The target is a bacterial protein containing the N-terminal domain of RecO, a mediator of DNA replication and recombination. The site is a mostly helical surface, with hydrophobic side chains lying among charged ones.

Target sequence: MKIKSHALVLKTTIFKESSLIIRLFTREKGKSTYIVKAAMRQKSPNKAIYQQLNEVEINYTHHPKKQIHPVYSVKLVNDWENICADLKKTVLCTSMLEIIDKSYDEEIPDTKTYDTLQSVMLYFDHNNKNLNNAFYYFILHFLKNSEYDILSAKKHPIILRFQQKNPNLLDDLNLIFDLDLNGMHKSKNMPNYERKIMTRFMSELVRYHFPDVKSFKVAKDLFS

Starting minibinder, 63 residues: SKEREEEFMAEVREQAKKIIRNDGAIFPFMKSSEGKTLDEQVDDLIEFLRPIVERRLKKYLAQ

Here is the predicted structure of the unmutated complex.
């Protein structure tokens, strides 16, 4: 049965000189691993399609017992030109992809997180303001979609610790969570010292909930 | 050319320094910055972004 899926490229590795092993975050299937045989042949604009960050549409056959799925065809949906041209946007987007790659088990769908991630990447590709607020927005929605309702967790140890530095922390998090991406470029900028504290908070929050998410079994076997 | 590659990387390193100075720990899964110099933190950031930095360099050199 042929399956068509939208996906974001998390990681790409050369395999046996001519093939690519790619890890994708797919809208319908979550995080999954694919092989593109003979992708490294000369004159292959198709190998550029599989670069990290790219949004693609893939066609593959579903094999419920395989850990690596062959790709039969691919179409580039978005190469995120403006993200890739701006180092800060690149850092933020790569960080969001790394969070996804390190956090989820394979083949657990999360369409809400996929749609959020794609929407935040669209925001970065079209906007230059409030980039950090869009990044925090992603993290909060990602945690909520992962069944960690931080905004309702009054005794969360990371929240309690950072509330000592900022008694309004929960109000700030609610404001960020409720932001509309369409209007986020008009929201007030956070001063540098507050952004550093909030970014540290977000980093510790993510690491608390996902301290040691291993790479796929497939990737480990291929590199040993 | 080697000279153009060095110009490109010098600009990337300056941009990375500005990010680290202004925003600090944006990268939750990068290596710890504790005890590291600014140049060492820039090295870590560039390694975290290596596939994309290489893509940008290739595009720059083709001009």

All structures and binding effects described here were predicted by computation, and none was measured at the bench.

The binder met the target with two helices and the loop between them. Its first helix lay against the target's Leu87 and Lys88, its loop reached Ile99, Ser203 and Val206, and its second helix covered Thr90, Val91 and Thr94. Each round made one or two swaps in the best design so far, the incumbent.

## Round 1: position 56

With lysine in place of Arg56 in the second helix, the variant was predicted to bind about as well as the starting design, which stayed the incumbent. Lysine kept the positive charge and the hydrogen bond to the backbone of target Cys84, though it no longer packed against that residue.

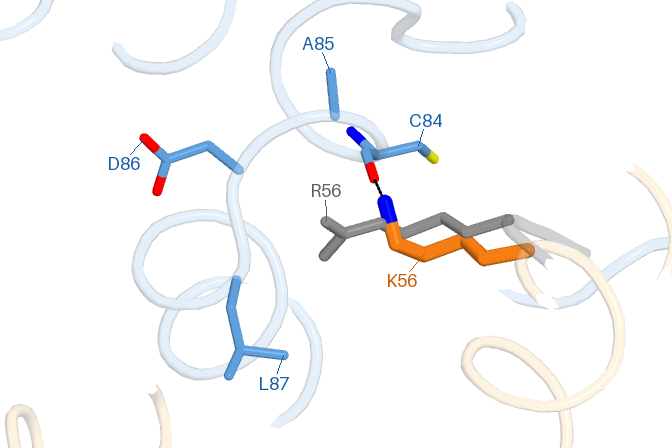
Lysine (orange) in place of Arg56 (gray), with target Cys84, Ala85, Asp86 and Leu87 in blue. Here and below, any dashes link polar atoms that lie close in one sampled model; a bond that most other predictions lack is treated as absent in the text.

## Round 2: positions 45 and 55

Glycine in place of Leu45 and asparagine in place of Arg55 seemed to hurt predicted binding, and both were dropped. Glycine gave up the contact with target Val91, asparagine lost the hydrogen bond to target Gln51, and the binder shifted. Either shortened side chain could have loosened the second helix's hold.

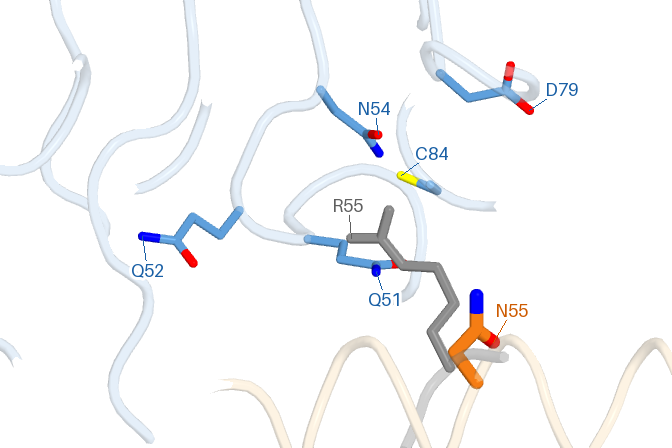
Asparagine in place of Arg55, near target Gln51, Asn54 and Asp79.

## Round 3: position 56

The sequence with tryptophan in place of Arg56 bound about as tightly as the incumbent in the model and was not kept. The large ring preserved both contacts with target Cys84 and also reached Leu87 and Thr90, but covering more surface brought no evident benefit.

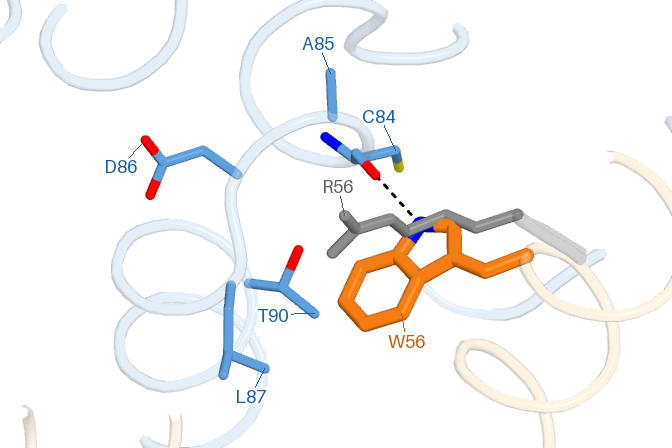
Tryptophan in place of Arg56, beside target Cys84, Leu87 and Thr90.

## Round 4: positions 15 and 23

With isoleucine in place of Gln15 and tyrosine in place of Asp23, the variant was predicted to be a far worse binder and was discarded. In the incumbent's first helix, Gln15 rested on target Leu87, while Asp23 made salt bridges to target Lys88 and Arg195 and a hydrogen bond to Asn132. Removing that charge may have contributed, but the variant could not be placed reliably enough to read its contacts.

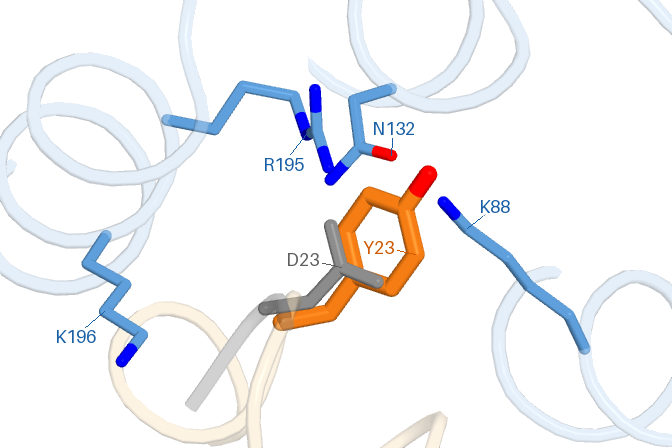
Tyrosine in place of Asp23, laid onto the incumbent's pose near target Lys88, Asn132 and Arg195.

## Round 5: positions 26 and 28

Aspartate in place of Ile26 and leucine in place of Pro28, both in the loop, seemed to do little to predicted binding, so the incumbent stood. Aspartate traded packing against target Val91, Leu92 and Thr199 for a salt bridge to Arg200. Leucine reached target Val206 but lacked proline's backbone hydrogen bond to Arg207. Gains and losses may have cancelled.

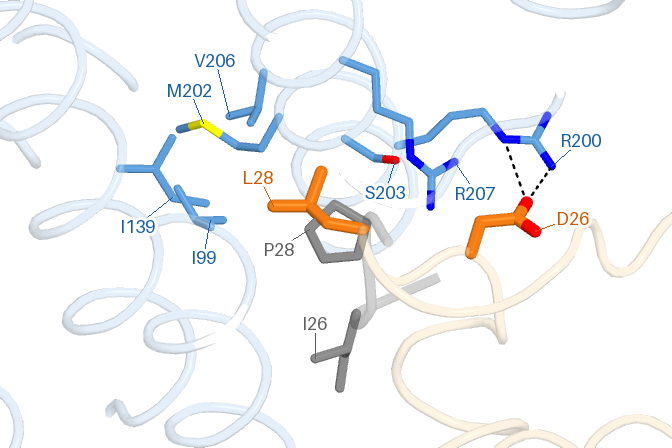
Aspartate in place of Ile26 and leucine in place of Pro28, near target Ile99, Arg200 and Val206.

## Round 6: position 56

The sequence with glutamate in place of Arg56 was predicted to bind more tightly and became the incumbent. Glutamate still lay against target Cys84 but lost the hydrogen bond to its backbone, so the contacts did not explain the gain. Negative charge may have suited a site with several lysines and arginines, although no new salt bridge appeared.

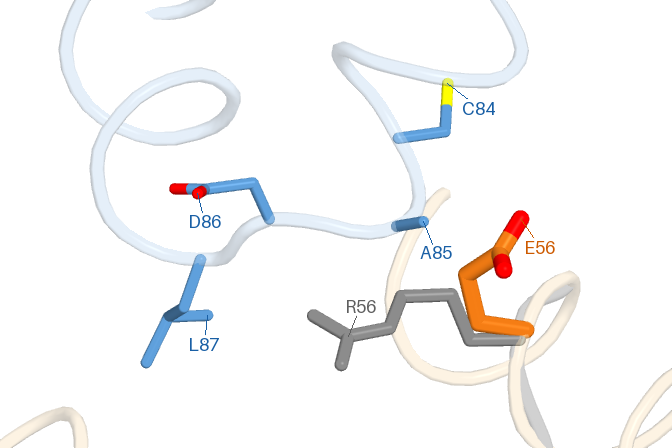
Glutamate in place of Arg56, beside target Cys84 through Leu87.

## Round 7: positions 23 and 45

With asparagine in place of Asp23 and phenylalanine in place of Leu45, the variant was a worse binder in the model and was set aside. Phenylalanine touched target Leu87 as well as Val91. Asparagine kept the hydrogen bond to target Asn132 but, being neutral, lost both salt bridges. That was a plausible cause, though the paired swaps left it unproven.

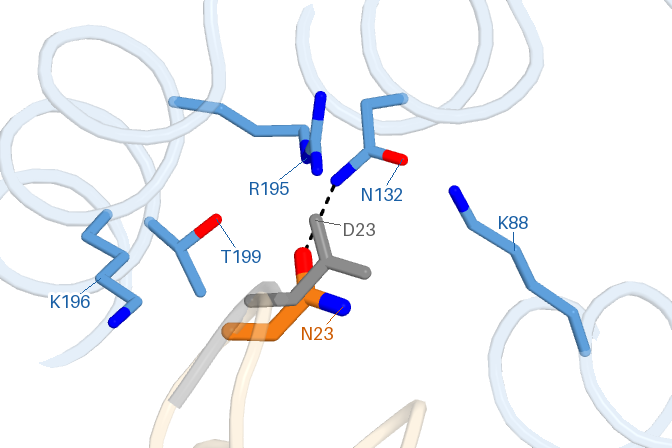
Asparagine in place of Asp23, near target Lys88, Asn132 and Arg195.

## Round 8: position 19

Methionine in place of Ile19 appeared to hurt computed binding and was not retained. It still met target Lys88 but exchanged Leu87 for Val91, and the binder's Val12 and Gln15 also lost touch with Leu87. Branched isoleucine may have seated the first helix better than flexible methionine did.

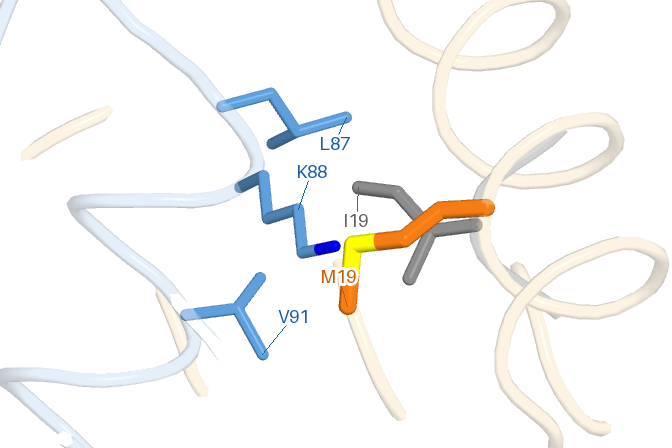
Methionine in place of Ile19, with target Leu87, Lys88 and Val91.

## Round 9: position 23

The sequence with tyrosine in place of Asp23, now as a single swap, was predicted to bind more loosely, so aspartate stayed. Tyrosine hydrogen-bonded to target Lys88 and Asn132 and leaned on Leu92, but both salt bridges vanished and the binder moved. Neutral contacts apparently could not replace charge pairing here.

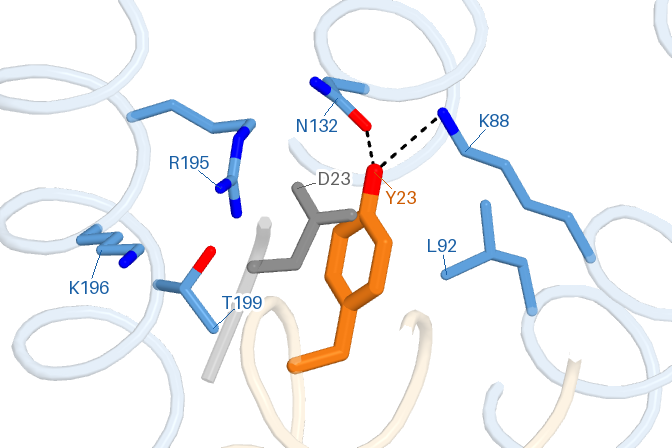
Tyrosine in place of Asp23, among target Lys88, Leu92, Asn132 and Arg195.

## Round 10: positions 28 and 29

With isoleucine in place of Pro28 and lysine in place of Phe29, the variant was a far worse binder by prediction and was rejected. Proline had touched target Ser203 and Arg207, whereas isoleucine found no lasting partner. Phenylalanine had lain against target Glu98, Ile99, Lys102 and Val206, whereas lysine met Lys220 in a shifted pose. That partly hydrophobic patch may have disfavored lysine, but either swap could have displaced the loop.

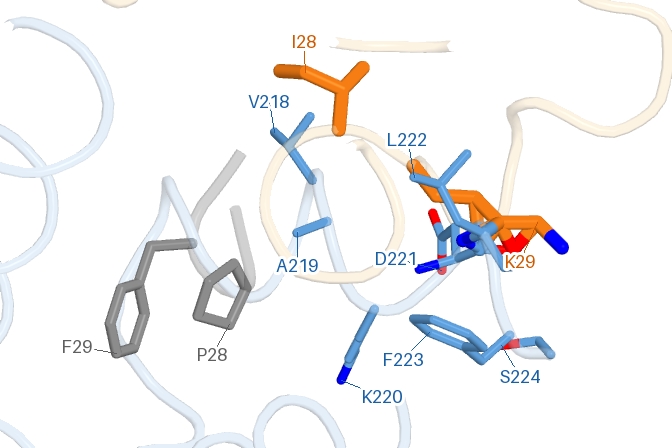
Isoleucine in place of Pro28 and lysine in place of Phe29, with the old binder laid onto the new pose near target Val218 through Ser224.

## Round 11: position 52

Aspartate in place of Ile52 seemed to hurt predicted binding severely and was dropped. Isoleucine had nestled against target Leu53, Cys84 and Thr90. Aspartate kept only Thr90 of these and added a hydrogen bond to Thr94, probably too little to repay the lost packing and the cost of shielding a charge from water.

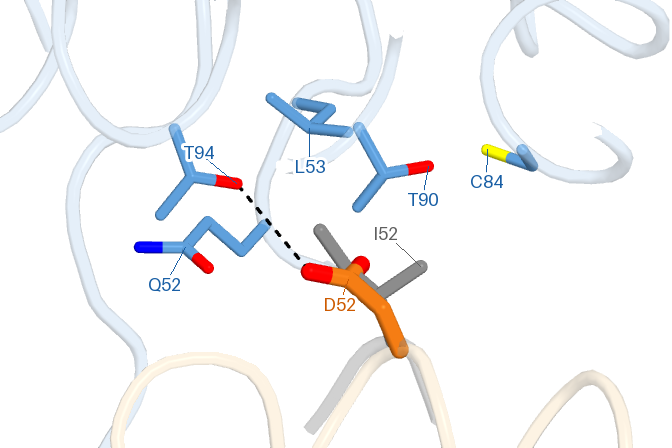
Aspartate in place of Ile52, among target Leu53, Cys84, Thr90 and Thr94.

## Round 12: positions 49 and 56

The sequence with isoleucine in place of Leu49 and phenylalanine in place of Glu56 bound more loosely in the model, and the incumbent remained. Isoleucine kept leucine's target partners, Leu87, Thr90, Val91 and Thr94, while phenylalanine touched target Ala85 besides Cys84. These contacts did not explain the decline, though removing glutamate may have undone its earlier benefit.

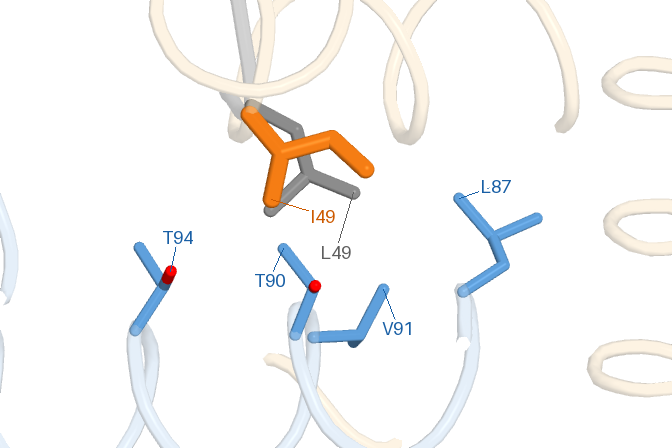
Isoleucine in place of Leu49, against target Leu87, Thr90, Val91 and Thr94.

## Round 13: positions 19 and 29

With tryptophan in place of Ile19 and lysine in place of Phe29, the variant was computed to be a far worse binder and was discarded. Tryptophan, like methionine, left target Leu87 for Val91. Lysine lost phenylalanine's contacts and only grazed target Ser215 as the binder shifted. Lysine at 29 had now accompanied two large losses, though neither isolated its effect.

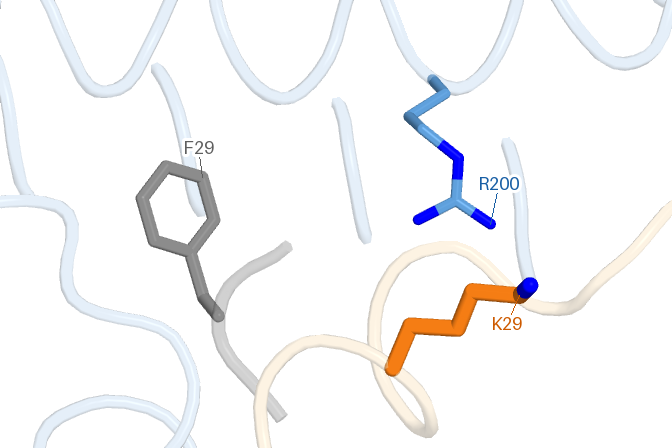
Lysine in place of Phe29, with the old binder laid onto the new pose and target Arg200 drawn.

## Round 14: positions 29 and 52

Glycine in place of Phe29 and leucine in place of Ile52 seemed to help predicted binding, and both entered the incumbent. Glycine gave up the ring's packing but made a backbone hydrogen bond to target Lys102, while the binder's Pro28 gained one to target Ser95. Leucine stayed against target Leu53 and Thr90 but left Cys84. A more flexible loop, a better-fitting side chain at 52, or both could have been responsible.

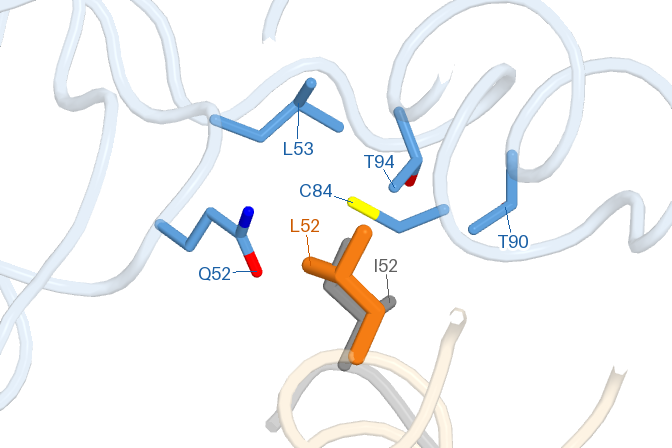
Leucine in place of Ile52, near target Leu53, Cys84 and Thr90.

## Round 15: position 49

The sequence with alanine in place of Leu49 was predicted to bind with roughly unchanged tightness, so leucine stayed. Alanine lost target Leu87 and only brushed Thr90, Val91 and Thr94. The binder's Phe48 picked up target Val91, perhaps compensating, so leucine seemed less important than its contacts had suggested.

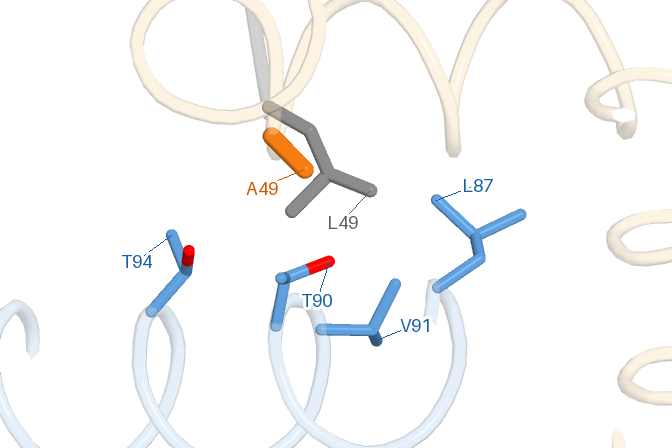
Alanine in place of Leu49, facing target Leu87, Thr90, Val91 and Thr94.

## What the predictions favored

The best design came from round 14 and was predicted to bind far better than the start. It carried glycine in place of Phe29, leucine in place of Ile52 and glutamate in place of Arg56.

Final sequence: SKEREEEFMAEVREQAKKIIRNDGAIFPGMKSSEGKTLDEQVDDLIEFLRPLVERELKKYLAQ

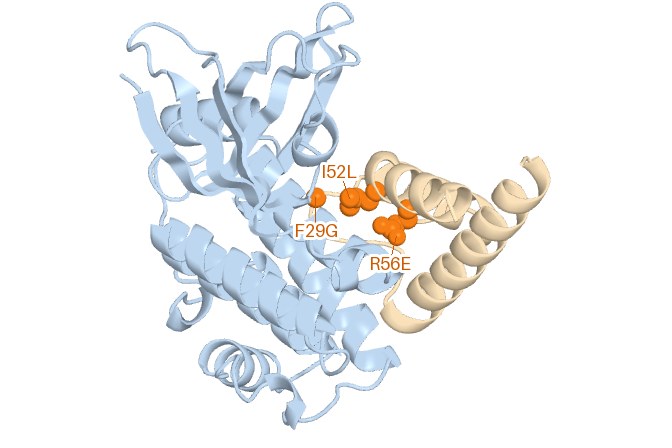
The final complex, with the target pale blue, the binder pale orange, and the binder's Gly29, Leu52 and Glu56 as orange spheres.

The predictions favored a negative charge at binder position 23, paired with target Lys88 and Arg195, and a branched hydrophobic side chain at 52, against target Leu53 and Thr90. They also preferred isoleucine at 19, on target Leu87 and Lys88, and glutamate at 56, for reasons the contacts left unclear.

In the favored loop, Phe27 covered target Val91 and Leu92, Pro28 sat among target Ile99, Phe135, Ile139 and Met202, and Gly29 bonded through its backbone, although glycine was tested only alongside leucine at 52. The binder's Leu45, Phe48 and Leu49 covered the target helix around Val91 and Thr94, with alanine tolerated at 49, while Arg55 supplied hydrogen bonds around target Gln51.

The clearest swaps to avoid were aspartate at 52, tyrosine at 23 and methionine at 19. On the weaker evidence of paired swaps, the predictions also discouraged lysine at 29, asparagine at 23 and shortening 45 and 55 together.